User: The target is NrdH-redoxin from Mycobacterium avium complex: MAPLIVKLYSLPGSQCPGCKATKREFSHPKKRHIPYEEIRLDTTPGAVDYVKSLGYVQSPVVVVDYGDGVTLSWSGHQPTKIDQLRATLSETLSD
The starting binder is a nanobody: EVQLVESGGGVVQPGGSLRLSCVASRIDIATSIMAWYRQTPGNQRDWLATIFDEDQINYADSVKGRFTVSRDNAKNTVYLQMNSLRPEDTALYYCRDVIRNYWGQGTLVTVSS
Where is the site?

Expert: It spans target strand and loop residues Tyr66 to Leu72, a helical face from Lys81 to Thr92, and the chain ends. All structures and binding outcomes here are predicted, not measured. Numbering is sequential along each chain, without an antibody scheme.

User: Binder Gln56 touches target Leu72, binder Asn58 hydrogen-bonds to target Thr71's backbone, and binder Ile99 meets target Tyr66, Thr88 and Thr92. With Q56D, N58T and I99V, would binding suffer?

Expert: Yes, predicted binding suffers badly, and no reliable pose emerges. Shortening or reshaping three contact residues together may cost too much, but no single swap can be blamed.

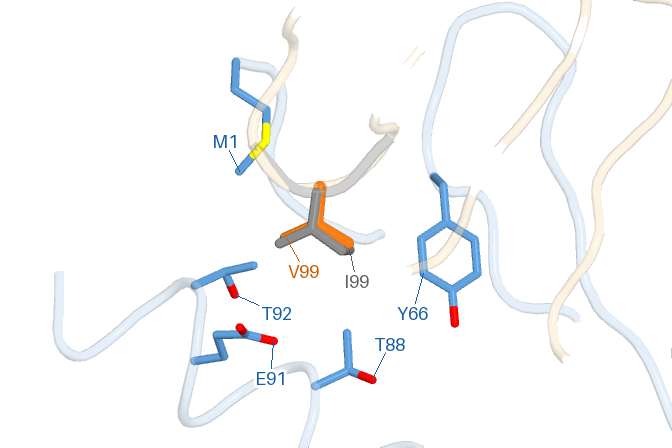
I99V overlaid on the earlier pose, old side chain gray and new orange, with target Tyr66, Thr88 and Thr92 in blue. These views use one predicted model apiece and draw its polar contacts as dashes; the text counts only contacts that most of the models share.

User: What's the verdict on T50R, I99F and R100Q? Besides Ile99's contacts, Thr50 rests on target Val70 and Arg100 forms a salt bridge with target Glu91.

Expert: Unfavourable, with much weaker predicted binding and an uncertain pose. Two larger side chains may crowd the interface, while glutamine lacks the charge for a salt bridge.

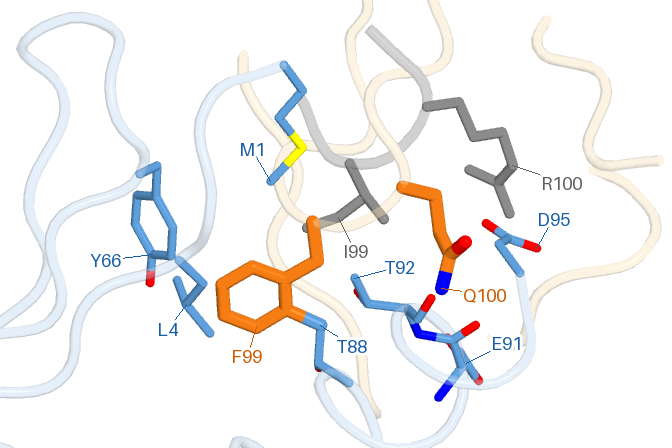
I99F and R100Q near target Tyr66, Glu91 and Thr92.

User: Ile33 touches target Tyr66, Phe52 covers target Tyr66, Val70, Thr71 and Leu72, and Arg96 pairs with target Asp68. Do I33Y, F52W and R96S strengthen or weaken the complex?

Expert: They greatly weaken the modelled complex, leaving its geometry unsettled. The larger rings may not fit, and serine cannot replace arginine's charge.

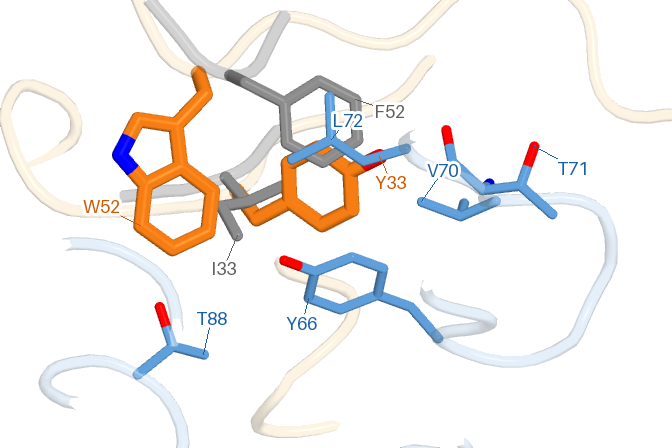
F52W and I33Y overlaid on the earlier pose, near target Tyr66, Val70 and Leu72.

User: Is combining E54G, N58T and I99V deleterious? Glu54 has no stable contact, Asn58 bonds to target Thr71, and Ile99 meets target Tyr66, Thr88 and Thr92.

Expert: No, it is predicted to be advantageous, and this design replaces the start as the baseline. Gly54 grazes target Gln84, Thr58 target Thr71, and Val99 target Met1, Thr88, Glu91 and Thr92. Such faint contacts don't explain the gain, though glycine might let CDR2 bend more comfortably.

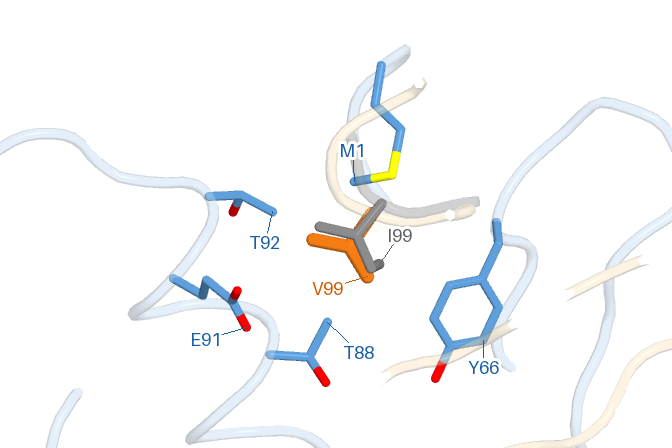
I99V near target Met1, Thr88, Glu91 and Thr92.

User: Do I33K, D53T, G54P and R96K leave binding intact? Ile33 and Arg96 hold target Tyr66 and Asp68 respectively; Asp53 skims target Gln84 and Thr88, and Gly54 only Gln84.

Expert: No, they severely impair predicted binding, with no dependable pose. A charge at hydrophobic position 33 or a proline-stiffened loop could contribute.

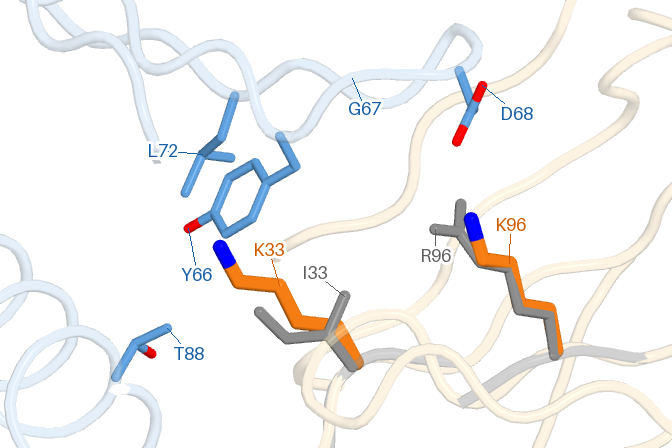
I33K and R96K overlaid on the earlier pose, near target Tyr66 and Asp68.

User: Ile33, Gln56 and Arg96 contact target Tyr66, Leu72 and Asp68, respectively. Would binding suffer with I33M, Q56V and R96K?

Expert: Yes, it is expected to suffer greatly, and the binder's placement is unclear. Lysine keeps the charge, so arginine's reach may matter, as may side-chain shape at the other two positions.

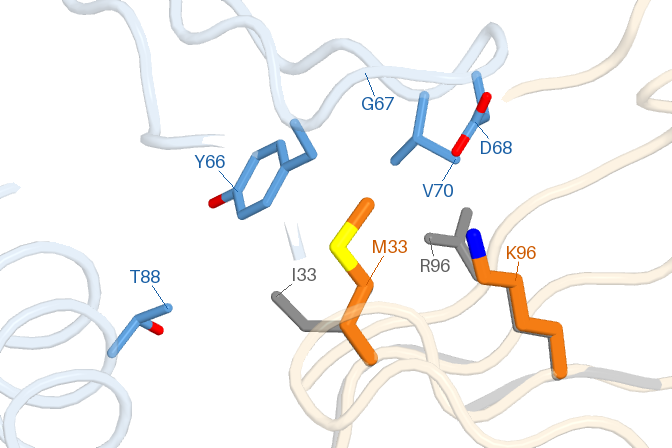
I33M and R96K overlaid on the earlier pose, near target Tyr66 and Asp68.

User: What's the verdict on D28S, D55E and V99I? Neither aspartate has a lasting contact, and Val99 brushes target Met1, Thr88, Glu91 and Thr92.

Expert: Unfavourable, with weaker computed binding. Ile99 lies against target Met1, Tyr66, Thr88 and Thr92, while Ser28 and Glu55 find no steady partner. The contacts don't explain the decline: more packing is no guarantee of a better design.

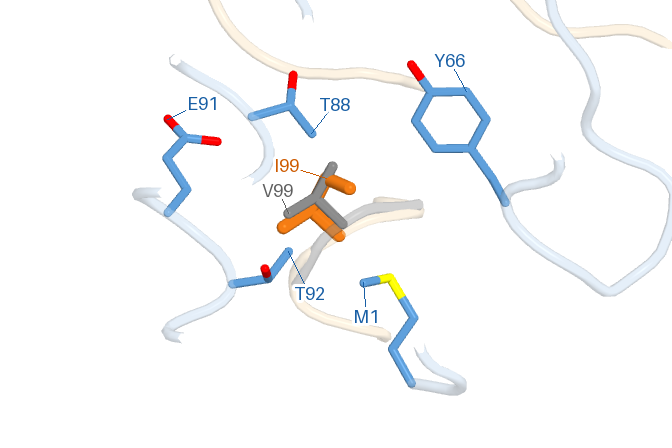
V99I near target Met1, Tyr66, Thr88 and Thr92.

User: Phe52 covers target Tyr66, Val70 and Leu72, Gln56 shares Leu72, and Gly54 and Thr58 graze target Gln84 and Thr71. Do F52R, G54E, Q56I and T58S strengthen or weaken the complex?

Expert: They weaken it sharply in the prediction, which gives no trustworthy pose. Trading a phenyl ring for a charge on a hydrophobic patch is one plausible cause.

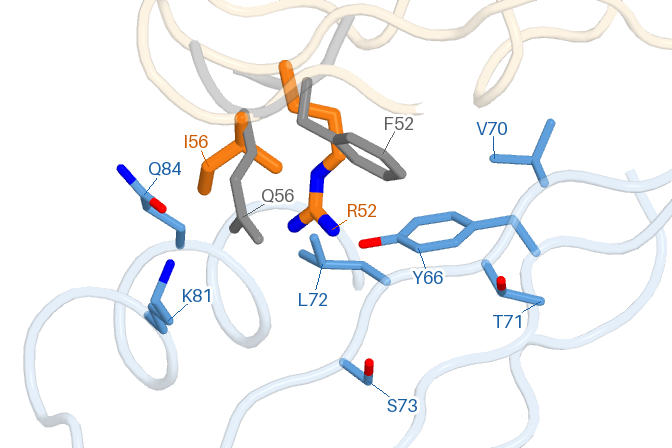
F52R and Q56I overlaid on the earlier pose, near target Tyr66, Val70 and Leu72.

User: Are F52K, Q56I and R96P deleterious? Phe52 and Gln56 sit on that same patch, and Arg96 pairs with target Asp68.

Expert: Yes, highly deleterious to predicted binding, with the pose unresolved. Lysine probably suits the patch poorly, while proline removes a charge and may distort the backbone.

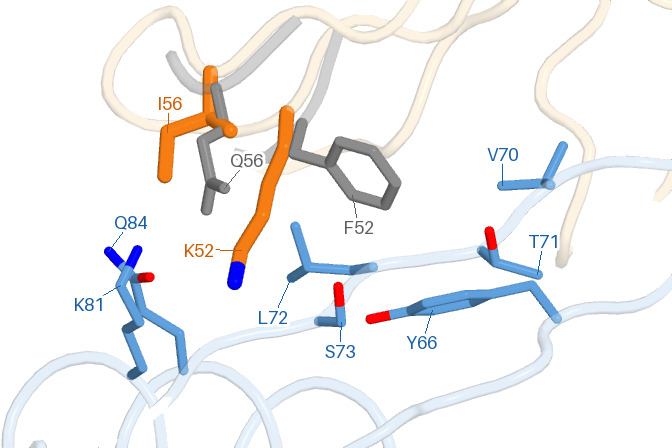
F52K and Q56I overlaid on the earlier pose, near target Tyr66, Val70 and Leu72.

User: Ala35 and Gly54 just reach target Val70 and Gln84, while Phe52 covers the patch. Do A35G, F52Y and G54D leave binding intact?

Expert: No, modelled binding falls steeply, and no clear pose remains. Even an added hydroxyl may be awkward on the patch, though adding one glycine and removing another could also matter.

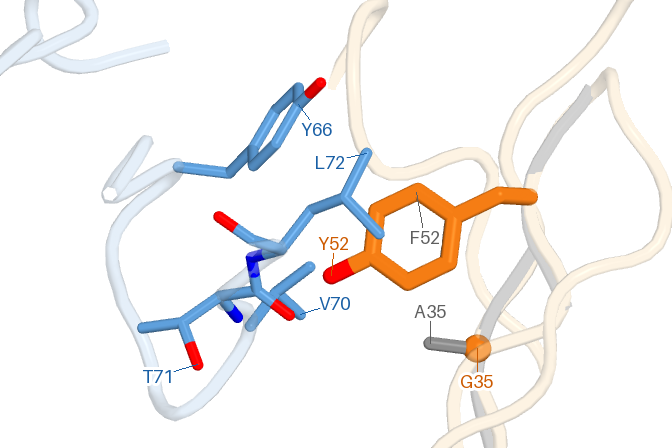
F52Y and A35G overlaid on the earlier pose, near target Tyr66, Val70 and Leu72.

User: Would binding suffer with F52Y, G54S and R100Q? Phe52 and Gly54 sit as before, and Arg100 pairs with target Glu91.

Expert: Yes, predicted binding suffers heavily, again without a reliable pose. Tyrosine is still suspect, but both designs carrying it also give up Gly54, and this one removes a salt-bridging charge too.

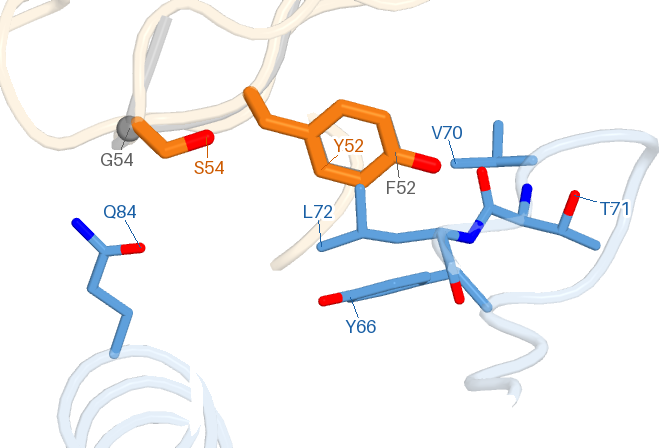
F52Y and G54S overlaid on the earlier pose, near target Tyr66, Leu72 and Gln84.

User: Gln56 leans on target Leu72, and Arg100 pairs with target Glu91. What's the verdict on Q56D and R100K?

Expert: Favourable: predicted binding improves, making this the baseline. Asp56 keeps target Leu72 and adds a salt bridge to target Lys81, while Lys100 preserves the bridge to Glu91. Binder Val99 settles against target Met1, and binder Val98 loses its packing with target Tyr66. The new charge pair probably helps, although the swaps aren't tested separately.

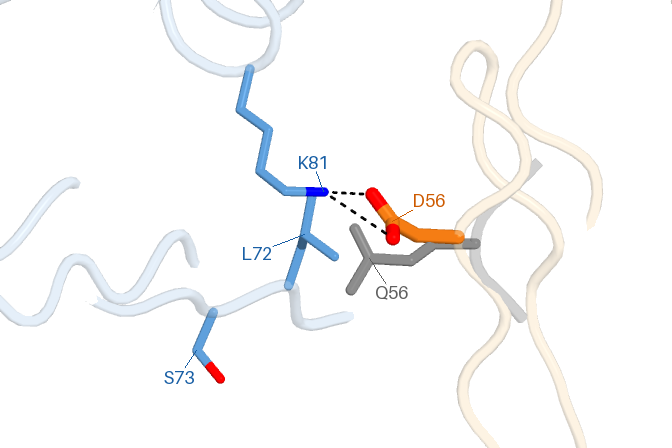
Q56D near target Leu72, Ser73 and Lys81.

User: Ala35 grazes target Val70, Thr50 rests on it, Asp53 skims target Gln84 and Thr88, and Arg96 holds target Asp68. Do A35S, T50N, D53N and R96L strengthen or weaken the complex?

Expert: They are predicted to weaken it greatly, and the pose is uncertain. Leucine cannot form the Asp68 salt bridge, and extra polarity around Val70 may also hurt.

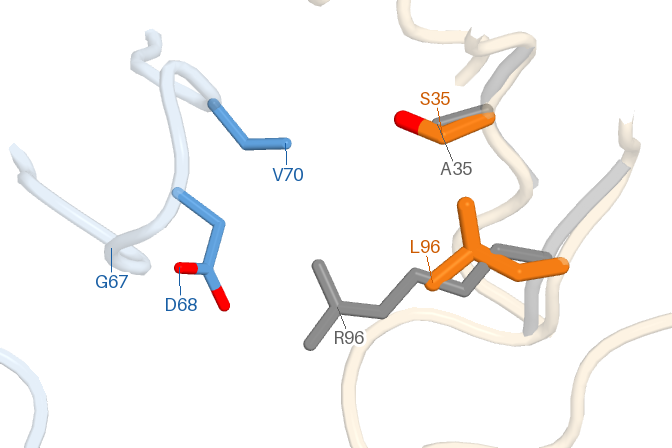
R96L and A35S overlaid on the earlier pose, near target Asp68 and Val70.

User: Are F52L, T58K and N101G deleterious? Phe52 covers the patch, while Thr58 and Asn101 lightly touch target Thr71 and Met1.

Expert: Yes, strongly so in the prediction, with no settled pose. Leucine is hydrophobic but may not replace the ring's broad face; the other swaps could contribute.

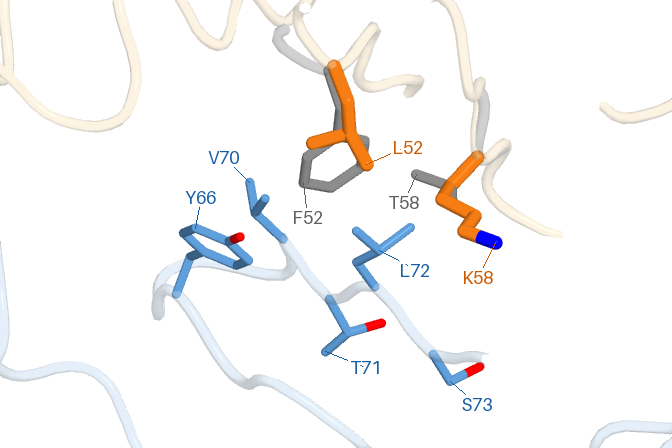
F52L and T58K overlaid on the earlier pose, near target Tyr66, Val70, Thr71 and Leu72.

User: Thr50 and Val98 both meet target Val70, and Asp53 skims target Gln84 and Thr88. Do T50V, D53Y and V98I leave binding intact?

Expert: No, computed binding is far weaker. Val50 keeps target Val70, which binder Trp47 now meets too. Tyr53 lies against target Gln84 and hydrogen-bonds to Thr88, and Ile98 switches to target Tyr66. However, binder Tyr37 loses its packing and backbone hydrogen bond with target Asp68, and binder Phe52 loses Val70. Added bulk may shift the binder off these anchors.

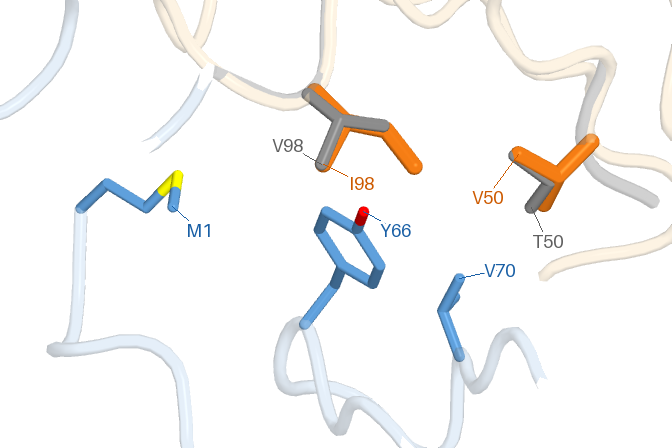
V98I and T50V near target Met1, Tyr66 and Val70.

User: Asp28, Ala30 and Ser32 lack stable contacts, and Asp53 skims target Gln84 and Thr88. Would binding suffer with D28S, A30T, S32P and D53N?

Expert: No, predicted binding actually improves, and this becomes the baseline. Asn53 hydrogen-bonds to target Thr88 and the backbone of Gln84. Thr30 brushes target Glu91, while Ser28 and Pro32 have no steady partner. Binder Lys100 gains packing against target Glu91 and Asp95, plus a salt bridge to Asp95. Unlike aspartate, asparagine can donate hydrogen bonds, which plausibly helps, though the CDR1 swaps may share the credit.

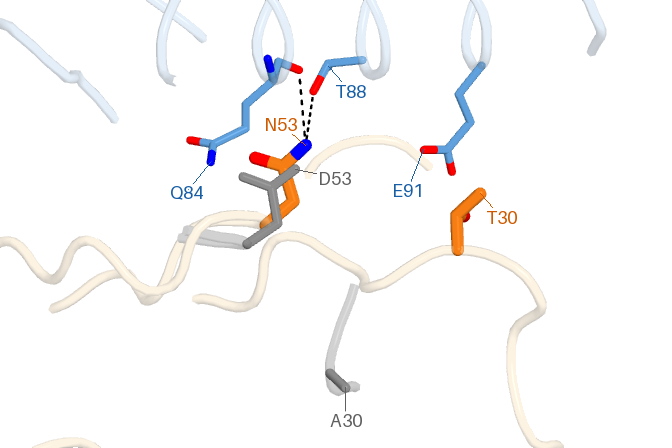
D53N and A30T near target Gln84, Thr88 and Glu91.

User: What's the verdict on T50L, F52L and V99K? Thr50 meets target Val70, Phe52 covers the patch, and Val99 rests against target Met1 and Glu91.

Expert: Unfavourable, with far weaker predicted binding and no dependable pose. The leucines may fit the patch poorly, and lysine may be too long for position 99.

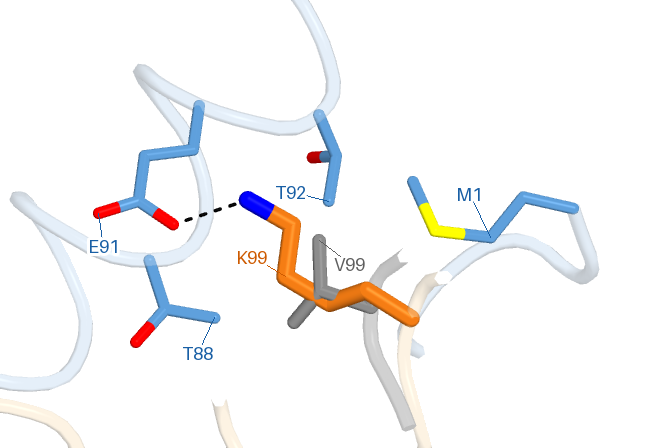
V99K near target Met1, Thr88, Glu91 and Thr92.

User: Which design is best overall?

Expert: The one carrying D28S, A30T, S32P, D53N, E54G, Q56D, N58T, I99V and R100K. Its interface is confidently modelled, and it is predicted to bind far better than the start: EVQLVESGGGVVQPGGSLRLSCVASRISITTPIMAWYRQTPGNQRDWLATIFNGDDITYADSVKGRFTVSRDNAKNTVYLQMNSLRPEDTALYYCRDVVKNYWGQGTLVTVSS

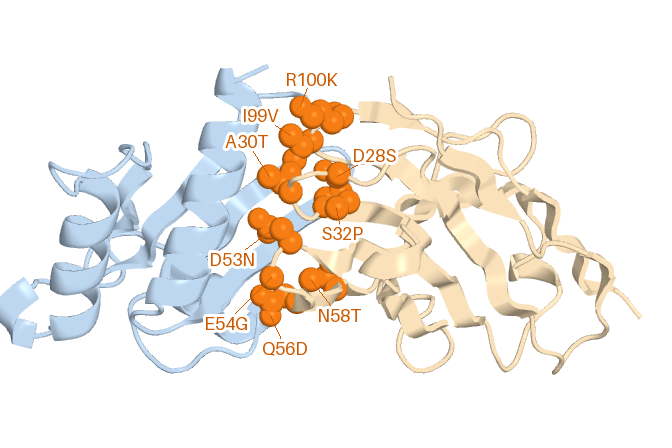
The final complex, target pale blue and binder pale orange, with side chains that differ from the start as orange spheres.

User: What does this target want from a binder?

Expert: The predictions favour a snug, largely hydrophobic centre, with binder Phe52, Ile33, Thr50 and Val98 covering target Tyr66, Val70 and Leu72. Beside it, binder Arg96 and Tyr37 hold target Asp68, and binder Trp47 rests on target Gly69.

Around that centre, they favour complementary polar groups: an amide at binder position 53 for target Gln84 and Thr88, an acid at 56 for target Lys81, and a positive charge at 100 for target Glu91 and Asp95. Small binder residues Gly54 and Val99 accompany them.

They disfavour designs that replace binder Phe52, Arg96, Ile33 or Thr50, even conservatively, or that enlarge positions 98 or 99 or neutralise 100. These lessons come from grouped swaps, and context matters: Q56D, N58T and I99V together fare badly in the starting binder, yet all three belong to the best predicted design.